A tryptophan on a target helix sits where this antibody Fv's third heavy-chain loop meets its partner, a coiled coil domain-containing protein from Ruegeria. All structures and binding outcomes here are predicted from modeled complexes, not measured.

Target sequence: MTRVGYEKKAKLQIDTWNAQIDHLEAQLKTANDDSKRALQAHHIALCAARAEAEAKLEELKTTDEEAWDDIRGGYEAAWDDMQNALSKAASKLT

Starting design: VH: EVQLQQSGAELVKPGSSVKISCKTSGDSLNDYSMNWVKQSHGKSLEWIGNIRTYRGNTRYNQKFKGKATLTVDKSSSTAYIQLNSLTSEDSAVYYCARSPFLFPGTPNDGFDYWGQGTTLTVSS VL: DIVMTQSPASLSASVGDTVTITCRASEFIFKNLTWYQQKQGGSPQLLVYAASNLADAVPSRFSGSGSGTQFSLKINRLQPEDFGTYYCQHTLNPNPAFGGGTKLEIK

Folding the sequences together gives this model.
């Protein structure tokens, strides 16, 4: 996969995260007061993980070839953090 | 066309170890995760773990920690699962299955290509 | 861990029938659900990803739907090649688990 191809797939992954965050936000609007605090904490964590991944993706687009592999590693770590946060949020919505 | 070719069936004794291979052809190994899946006769599929082929990072289902070890040899485009301390409960068909780029949760992803399966029989 | 419960466990149908298979998650999984088809003697094959998107070359008579905890796979106008076992899988960390499968047999 080319560097440009990787960056395009990473953008698609972030778009998927945005859709899932939007879904959580819709659930927050219908949650009772007791549930909202826990869901809001998970929402904050998801938004923070997304912001970190977006920053890493922007770094990927502008970095030189020697640093690209390390920044790719950082993006993949941010992806793992996002997936872990989604799993924790999923456990609170049921 | 992408193909995942697994090593052949194994008949082994309890207490031994086995290493199953999964060779990728038709695409770069670097751009995906290799997943391993167990299918016991008459039972559902169980995810064992995956290895990210780019950096070699592994993740395991807790049930299989200590049982399974995942590795990759990038020069031969081959992923491996080693199963240790075998018992009859380990008898199953084992699949390799790739997930593109990152696993899981993207709308264009799933396990898009699967190996043919490797039958492991542990018998005394 | 998130448990996936499929129903029915088995199902008999005739060529030309329409069938629906369901999958329930024990926790909210958004749209992180995948369907696989396994024909007798073969490996699982990707059918539907992200709850509702058909994989390449999958006929339009297949459709997936649902979100949250309840999901369905519908097969219209069953063909002889559609008989086999269908599995759902959630795709969340840490353990992307499969459902128990639904065996679709010819009546």
């Amino acid at each position: 996969m080319t560097r440009v191809g990787y960056e395009k797939k990473a953008k698609l992954q972030i778009d998927t995260w945005n859709a899932q965050i939007d879904h959580l936000e819709a659930q927050l609007k219908t949650a009772n007061d007791d549930s909202k605090r826990a869901l809001q904490a998970h929402h904050i964590a998801l938004c923070a993980a997304r912001a970190e991944a977006e920053a890493k993706l922007e770094e990927l687009k502008t970095t030189d070839e020697e640093a690209w592999d390390d920044i790719r590693g950082g993006y993949e770590a941010a992806w793992d953090d996002m997936q872990n946060a989604l799993s924790k949020a999923a456990s609170k919505l049921t | 066309e992408v193909q995942l070719q697994q090593s052949g069936a194994e008949l082994v004794k309890p207490g031994s170890s086995v290493k199953i291979s999964c060779k990728t052809s038709g695409d770069s190994l670097n751009d995906y995760s290799m997943n391993w899946v167990k299918q016991s006769h008459g039972k559902s599929l169980e995810w064992i773990g995956n290895i990210r082929t780019y950096r070699g990072n592994t993740r395991y289902n807790q049930k299989f920690k200590g049982k399974a070890t995942l590795t990759v040899d990038k020069s031969s485009s081959t992923a491996y699962i080693q199963l240790n301390s075998l018992t009859s409960e380990d008898s199953a068909v084992y699949y390799c299955a790739r997930s593109p780029f990152l696993f899981p949760g993207t709308p264009n992803d799933g396990f898009d290509y699967w190996g043919q399966g490797t039958t492991l029989t542990v018998s005394s | 861990d998130i448990v996936m419960t499929q129903s029915p466990a088995s199902l008999s149908a005739s060529v030309g029938d329409t069938v629906t298979i369901t999958c329930r998650a024990s926790e909210f999984i958004f749209k992180n659900l995948t369907w696989y088809q396994q024909k007798q003697g073969g490996s699982p094959q990707l059918l539907v990803y992200a709850a509702s998107n058909l994989a390449d070359a999958v006929p339009s008579r297949f459709s997936g739907s649902g979100s949250g905890t309840q999901f369905s796979l519908k097969i219209n106008r069953l063909q002889p090649e559609d008989f086999g076992t269908y599995y759902c899988q959630h795709t969340l960390n840490p353990n992307p688990a499969f459902g128990g499968g639904t065996k679709l047999e010819i009546k």

Numbering is sequential along each chain. Binder residues are marked VH or VL, and unmarked residues belong to the target. The starting design is the first lead.

## Candidate 1

Q: What does VH Arg52Thr + VL Phe28Leu do?

A: Predicted binding is weaker. In the lead, VH Arg52 forms a salt bridge with Asp80, and VL Phe28 rests against His23, Gln27, Ala90 and Leu93. The candidate cannot be placed reliably; losing either the charge or the ring could be responsible.

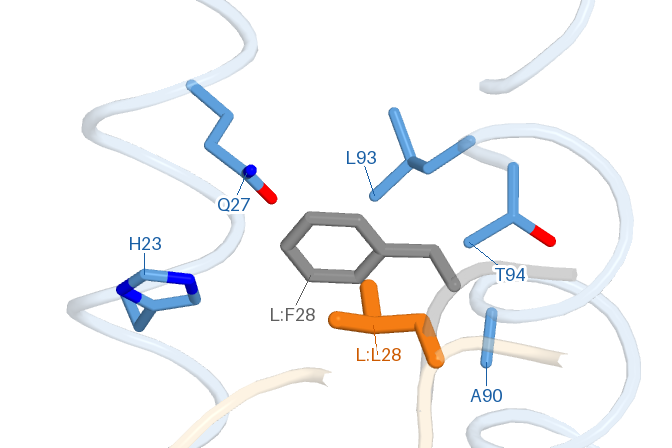
VL Phe28Leu near His23, Gln27, Ala90 and Leu93, with the old side chain gray, the new one orange and target residues blue. These views use one predicted model apiece and draw its polar contacts as dashes; the text goes by what most predictions agree on, which may be fewer bonds.

## Candidate 2

Q: How does VH Ser28Asp fare?

A: It is superior by the score and becomes the current lead. Both serine and aspartate only graze Met1 from CDR-H1, and VL Phe28 loses its contact with Gln27, so the contacts do not explain the gain.

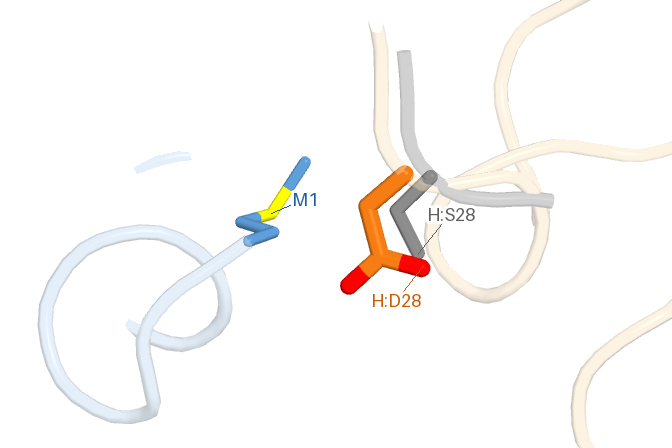
VH Ser28Asp beside Met1.

## Candidate 3

Q: What follows from VH Asn30Gln + VH Phe101Leu + VL Asn32Ser?

A: Predicted binding is far weaker. The lead has a backbone hydrogen bond between VH Asn30 and Arg72, VH Phe101 against Tyr6, Lys9 and Glu76, and VL Asn32 hydrogen-bonded to Gln20. With all three changed, no dependable pose emerges, and the cause cannot be isolated.

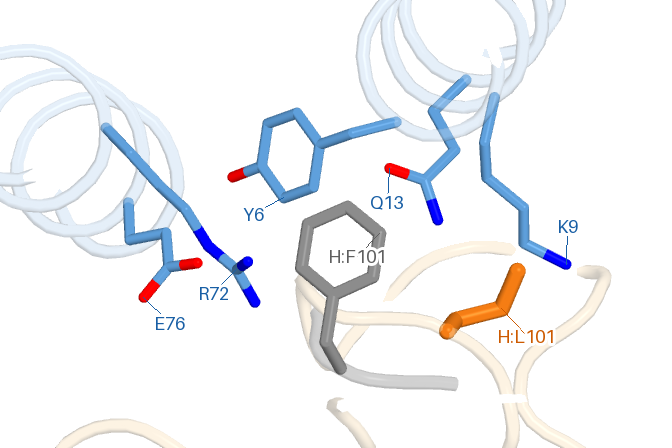
VH Phe101Leu, laid onto the earlier pose, near Tyr6, Lys9 and Glu76.

## Candidate 4

Q: What about VH Asn30Gly + VH Gly105Asp + VL Phe30Arg?

A: This candidate is far inferior by the score, and its placement is uncertain. VL Phe30 had lain against Gln20, His23, Leu86, Ala90 and Leu93, a largely nonpolar patch that probably suits arginine poorly. The mutations at VH Asn30, which bonded to Arg72, and VH Gly105, which skimmed Trp17, Trp79 and Gln83, may also contribute.

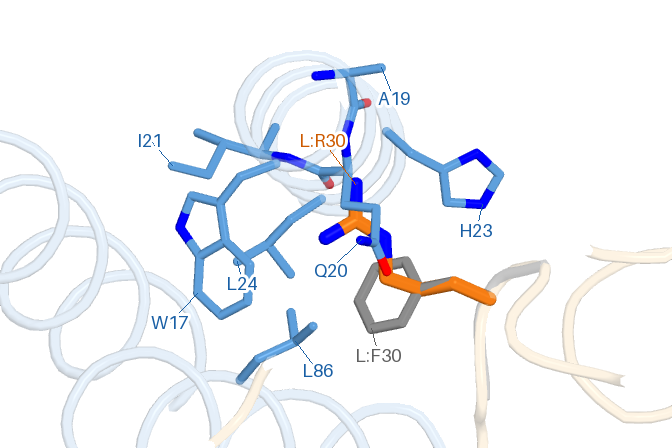
VL Phe30Arg, laid onto the earlier pose, near Gln20, His23, Leu24 and Leu86.

## Candidate 5

Q: How does VH Asp31Tyr + VL Asn32Ile + VL Leu92Val compare?

A: Predicted binding is much weaker, with no trustworthy pose. VH Asp31 had hydrogen-bonded to the Met1 backbone, VL Asn32 had bonded to Gln20, and VL Leu92 had touched Leu86. Isoleucine's side chain cannot hydrogen-bond and valine has less reach, but their effects are not separable.

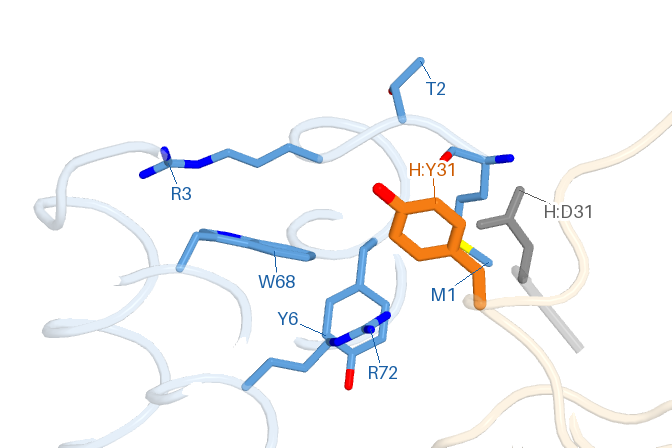
VH Asp31Tyr near Met1, Arg3 and Tyr6.

## Candidate 6

Q: What comes of VH Phe103Ser + VH Thr106Gly + VL Asn93Ser?

A: Predicted binding is stronger, and all three mutations enter the current lead. VH position 103 has no lasting target contact before or after. VH Gly106 gives up threonine's packing on Trp79 and just brushes Gln83, while VL Ser93 retains the hydrogen bond to Asn84 and the backbone bond to Ser87. Smaller side chains may help the loops settle, though the contacts show no clear cause.

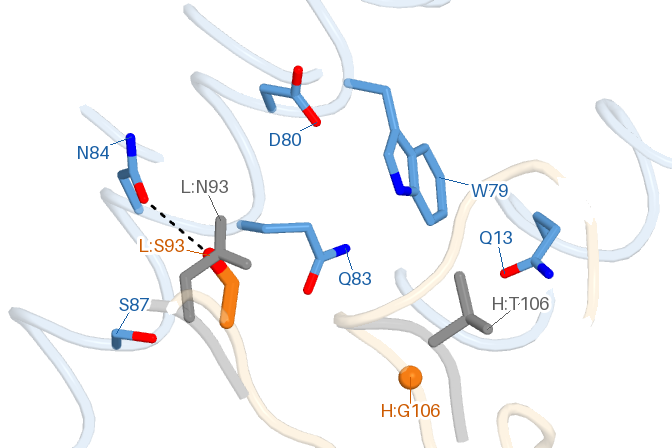
VL Asn93Ser and VH Thr106Gly near Trp79, Gln83, Asn84 and Ser87.

## Candidate 7

Q: What is the effect of VH Tyr54His?

A: By the score, it is inferior. The CDR-H2 tyrosine hydrogen-bonds to Asp69 and lies against Asp69 and Arg72, whereas histidine bonds to and rests on Arg72 alone. Elsewhere, VH Asn108 loses its bond to Thr16 and VL Phe30 its contact with Leu93. The smaller ring seems to cover this surface less well.

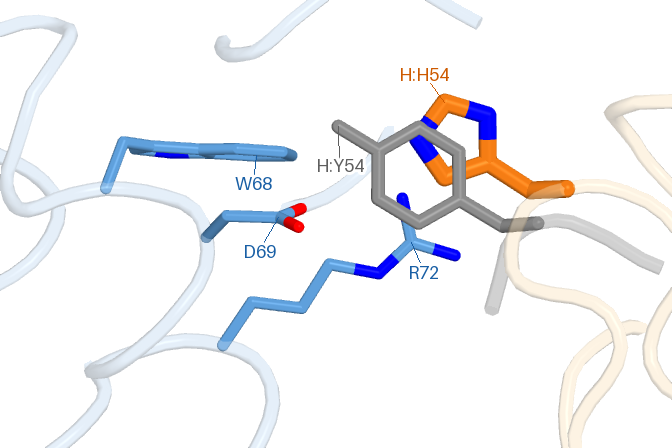
VH Tyr54His beside Trp68, Asp69 and Arg72.

## Candidate 8

Q: How does VH Pro104Asp perform?

A: Predicted binding is weaker. The CDR-H3 proline lightly touches Gln83; in a shifted pose, aspartate grazes Lys9 instead. New polar contacts appear, including a salt bridge from VH Arg55 to Asp70, but VH Phe101 leaves Lys9 and VH Leu102 leaves Tyr75 and Glu76. Proline's rigidity may help shape the loop.

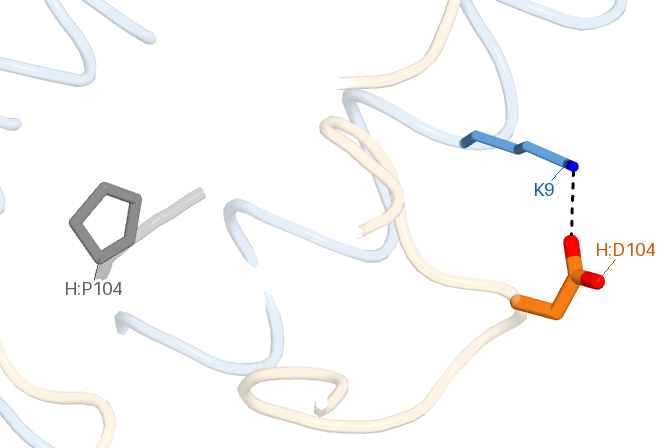
VH Pro104Asp near Lys9, with the old binder laid onto the new pose.

## Candidate 9

Q: What happens with VH Asn30Thr + VL Asn95Pro?

A: The pair is superior by the score and is carried into the current lead. VH Asn30 had only skimmed Met1 and Arg72, while threonine hydrogen-bonds to the Met1 backbone. VH Asp31 moves from Met1 to Lys9, VH Tyr54 gains packing on Met1 and Tyr6, and VH Arg55 loses its bond to the Asp69 backbone. This rearrangement may help, but so might VL Pro95, although neither it nor the asparagine steadily touches the target.

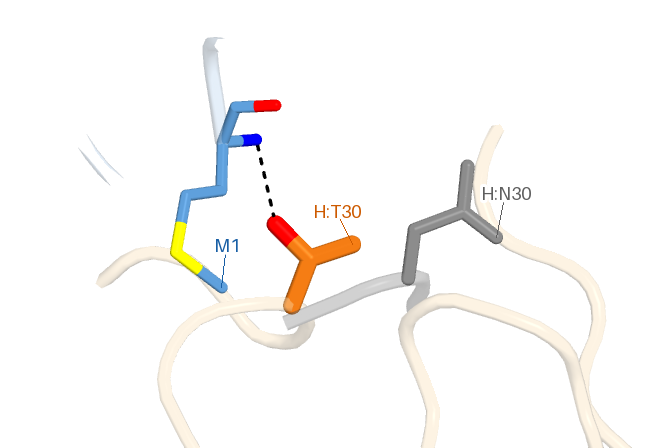
VH Asn30Thr beside Met1.

## Candidate 10

Q: How does VH Arg59Leu + VH Phe101Leu + VH Leu102Trp turn out?

A: Predicted binding is far weaker. VH Leu59 cannot keep arginine's salt bridge to Asp80. VH Leu101 touches only Tyr6, where phenylalanine also reached Met1, Lys9 and Ala10. VH Trp102 adds Tyr6 and Lys9 to its packing on Tyr75, Glu76 and Trp79, but loses the backbone bond to Gln13. The added bulk apparently does not offset the losses.

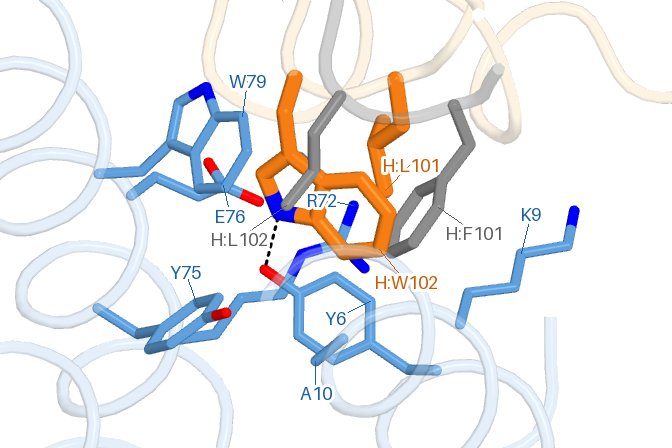
VH Leu102Trp and VH Phe101Leu among Tyr6, Lys9, Tyr75, Glu76 and Trp79.

## Candidate 11

Q: What does VL Phe30Pro do?

A: It is far inferior by the score. Phenylalanine covers His23, Leu24, Leu86, Ala90 and Leu93, while proline reaches only Ala19. The pose shifts, and even the distant bond from VH Thr30 to Met1 disappears. This single mutation suggests that the CDR-L1 ring anchors the Fv across two helices.

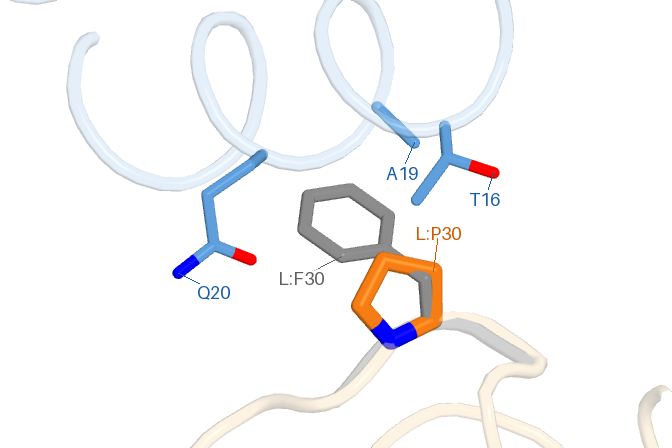
VL Phe30Pro near Thr16, Ala19 and Gln20, with the old binder laid onto the new pose.

## Candidate 12

Q: How does VH Tyr54His fare in the current lead?

A: Again, predicted binding is weaker. Tyrosine now nestles against Met1, Tyr6, Trp68 and Arg72. Histidine keeps only Arg72 and adds a hydrogen bond to Asp69, which seems a poor exchange for that broad packing. VH Leu102 also loses its backbone bond to Gln13.

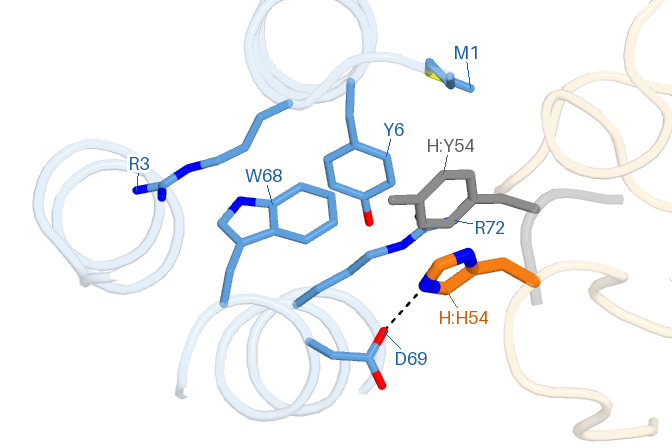
VH Tyr54His among Met1, Tyr6, Trp68, Asp69 and Arg72.

## Candidate 13

Q: What results from VH Asn57Val + VH Pro104Asp + VH Gly105Asp?

A: The combination is inferior by the score. VH Val57 loses asparagine's faint contact with Glu76. As the pose shifts, VH positions 104 and 105 leave the neighborhood of Gln83: the first forms a salt bridge with Lys9 and the second brushes Thr16. The bridge apparently cannot compensate for losses that include VH Thr30 and VH Tyr54 parting from Met1.

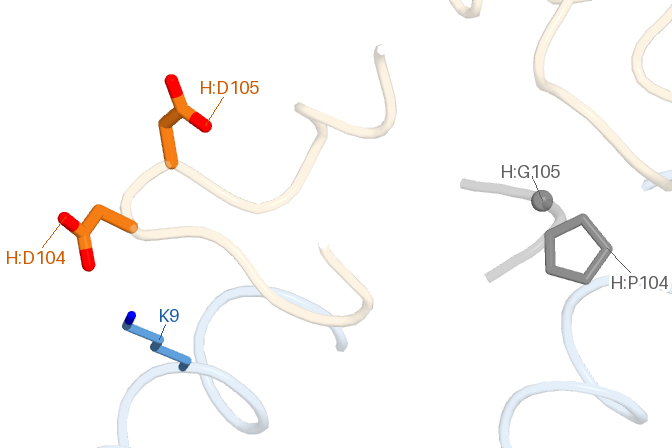
VH Pro104Asp and VH Gly105Asp with Lys9, the old binder laid onto the new pose.

## Candidate 14

Q: What about VH Tyr54His + VH Pro104Asp?

A: Together they make predicted binding much weaker. VH His54 keeps Arg72 and hydrogen-bonds to Glu76, but loses Met1, Tyr6 and Trp68. VH Asp104, replacing the proline near Gln83, sits close to the similarly charged Asp80. Lost packing and repulsion plausibly add up.

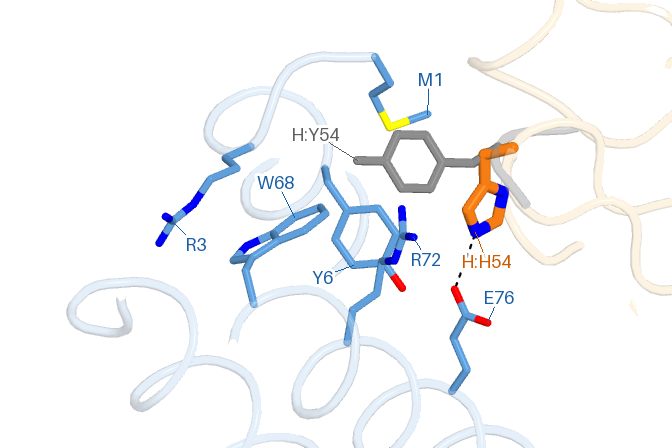
VH Tyr54His near Tyr6, Trp68, Arg72 and Glu76.

## Candidate 15

Q: How does VH Leu102Ile + VH Gly105Ala + VL Phe30His compare?

A: By the score, it is far inferior, and the pose moves. VH Ile102 keeps Trp79 but trades Gln13, Tyr75 and Glu76 for Tyr6 and Lys9. VH Ala105 loses glycine's light contact with Trp79 and Gln83. VL His30 abandons the nonpolar patch for Ala19, as proline did, making it a likely contributor.

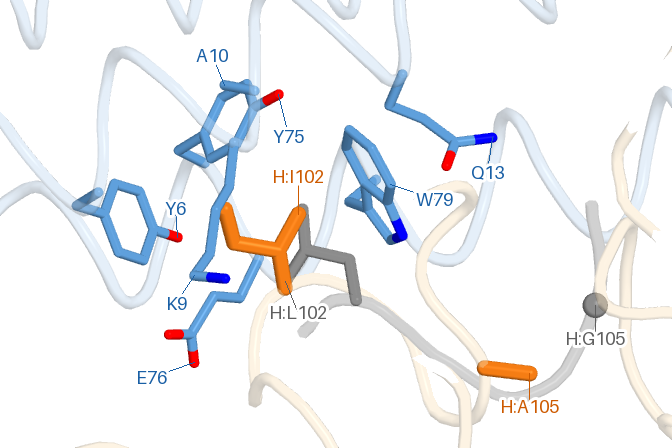
VH Leu102Ile and VH Gly105Ala with Tyr6, Lys9, Gln13 and Trp79.

## Candidate 16

Q: What is the effect of VH Gly110Ala?

A: Predicted binding is essentially unchanged, and the current lead stays. Neither residue makes steady target contact from this CDR-H3 position, which appears to tolerate an added methyl group.

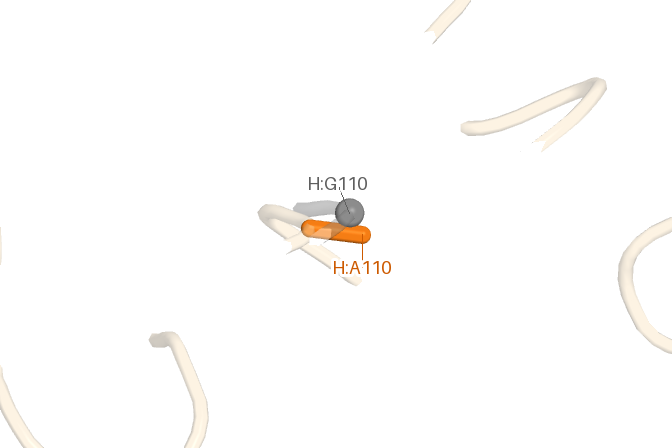
VH Gly110Ala, with no target residue close enough to draw.

## Candidate 17

Q: What follows from VH Pro104Asp + VH Asp109Asn?

A: Predicted binding is far weaker. VH Asp104 turns proline's light contact with Gln83 into a backbone hydrogen bond, but again approaches the negative Asp80. VH Asn109 loses aspartate's slight contact with Gln13, and VH Pro107 leaves Gln20. Repulsion and an altered loop may both matter.

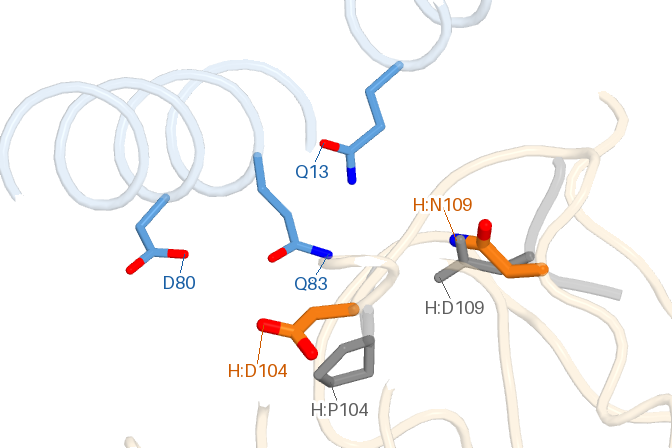
VH Pro104Asp and VH Asp109Asn near Gln13, Asp80 and Gln83.

## What the predictions favor

Candidate 9 is the best design, with a confidently modeled interface and predicted binding far stronger than the start's. It carries VH Ser28Asp + VH Asn30Thr + VH Phe103Ser + VH Thr106Gly + VL Asn93Ser + VL Asn95Pro.

Final design: VH: EVQLQQSGAELVKPGSSVKISCKTSGDDLTDYSMNWVKQSHGKSLEWIGNIRTYRGNTRYNQKFKGKATLTVDKSSSTAYIQLNSLTSEDSAVYYCARSPFLSPGGPNDGFDYWGQGTTLTVSS VL: DIVMTQSPASLSASVGDTVTITCRASEFIFKNLTWYQQKQGGSPQLLVYAASNLADAVPSRFSGSGSGTQFSLKINRLQPEDFGTYYCQHTLSPPPAFGGGTKLEIK

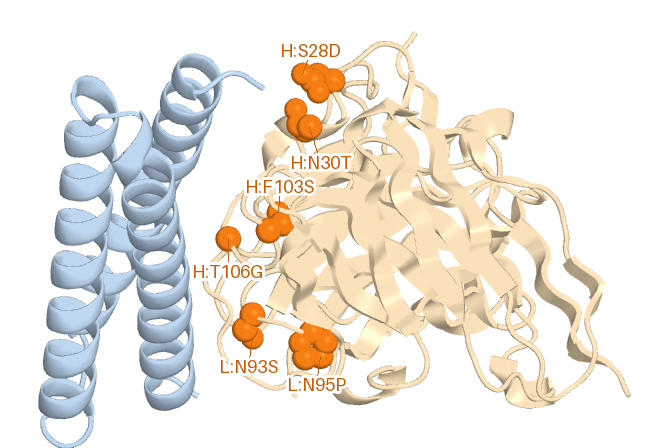
The final complex, with the target pale blue, the binder pale orange and side chains that differ from the start as orange spheres.

The predictions favor large aromatic rings at both ends of the site: VL Phe30 on the patch around Leu24, Leu86 and Leu93, and VH Tyr54 against Met1, Tyr6, Trp68 and Arg72. Single mutations support both. VL Phe28, VH Phe101 and VH Leu102, the last lying on Trp79, supply further hydrophobic packing, though they were changed only in combinations.

The favored polar pattern, also not tested piece by piece, has VH Arg52 and VH Arg59 facing the acidic Glu76 and Asp80 region, VL Asn32 bonding to Gln20, and the short side chains of VH Asp28 and VH Thr30 at the Met1 backbone.

The predictions argue against histidine at VH position 54, against proline and probably polar residues at VL position 30, and against aspartate in place of VH Pro104. Here, a new hydrogen bond or salt bridge tends not to repay lost packing.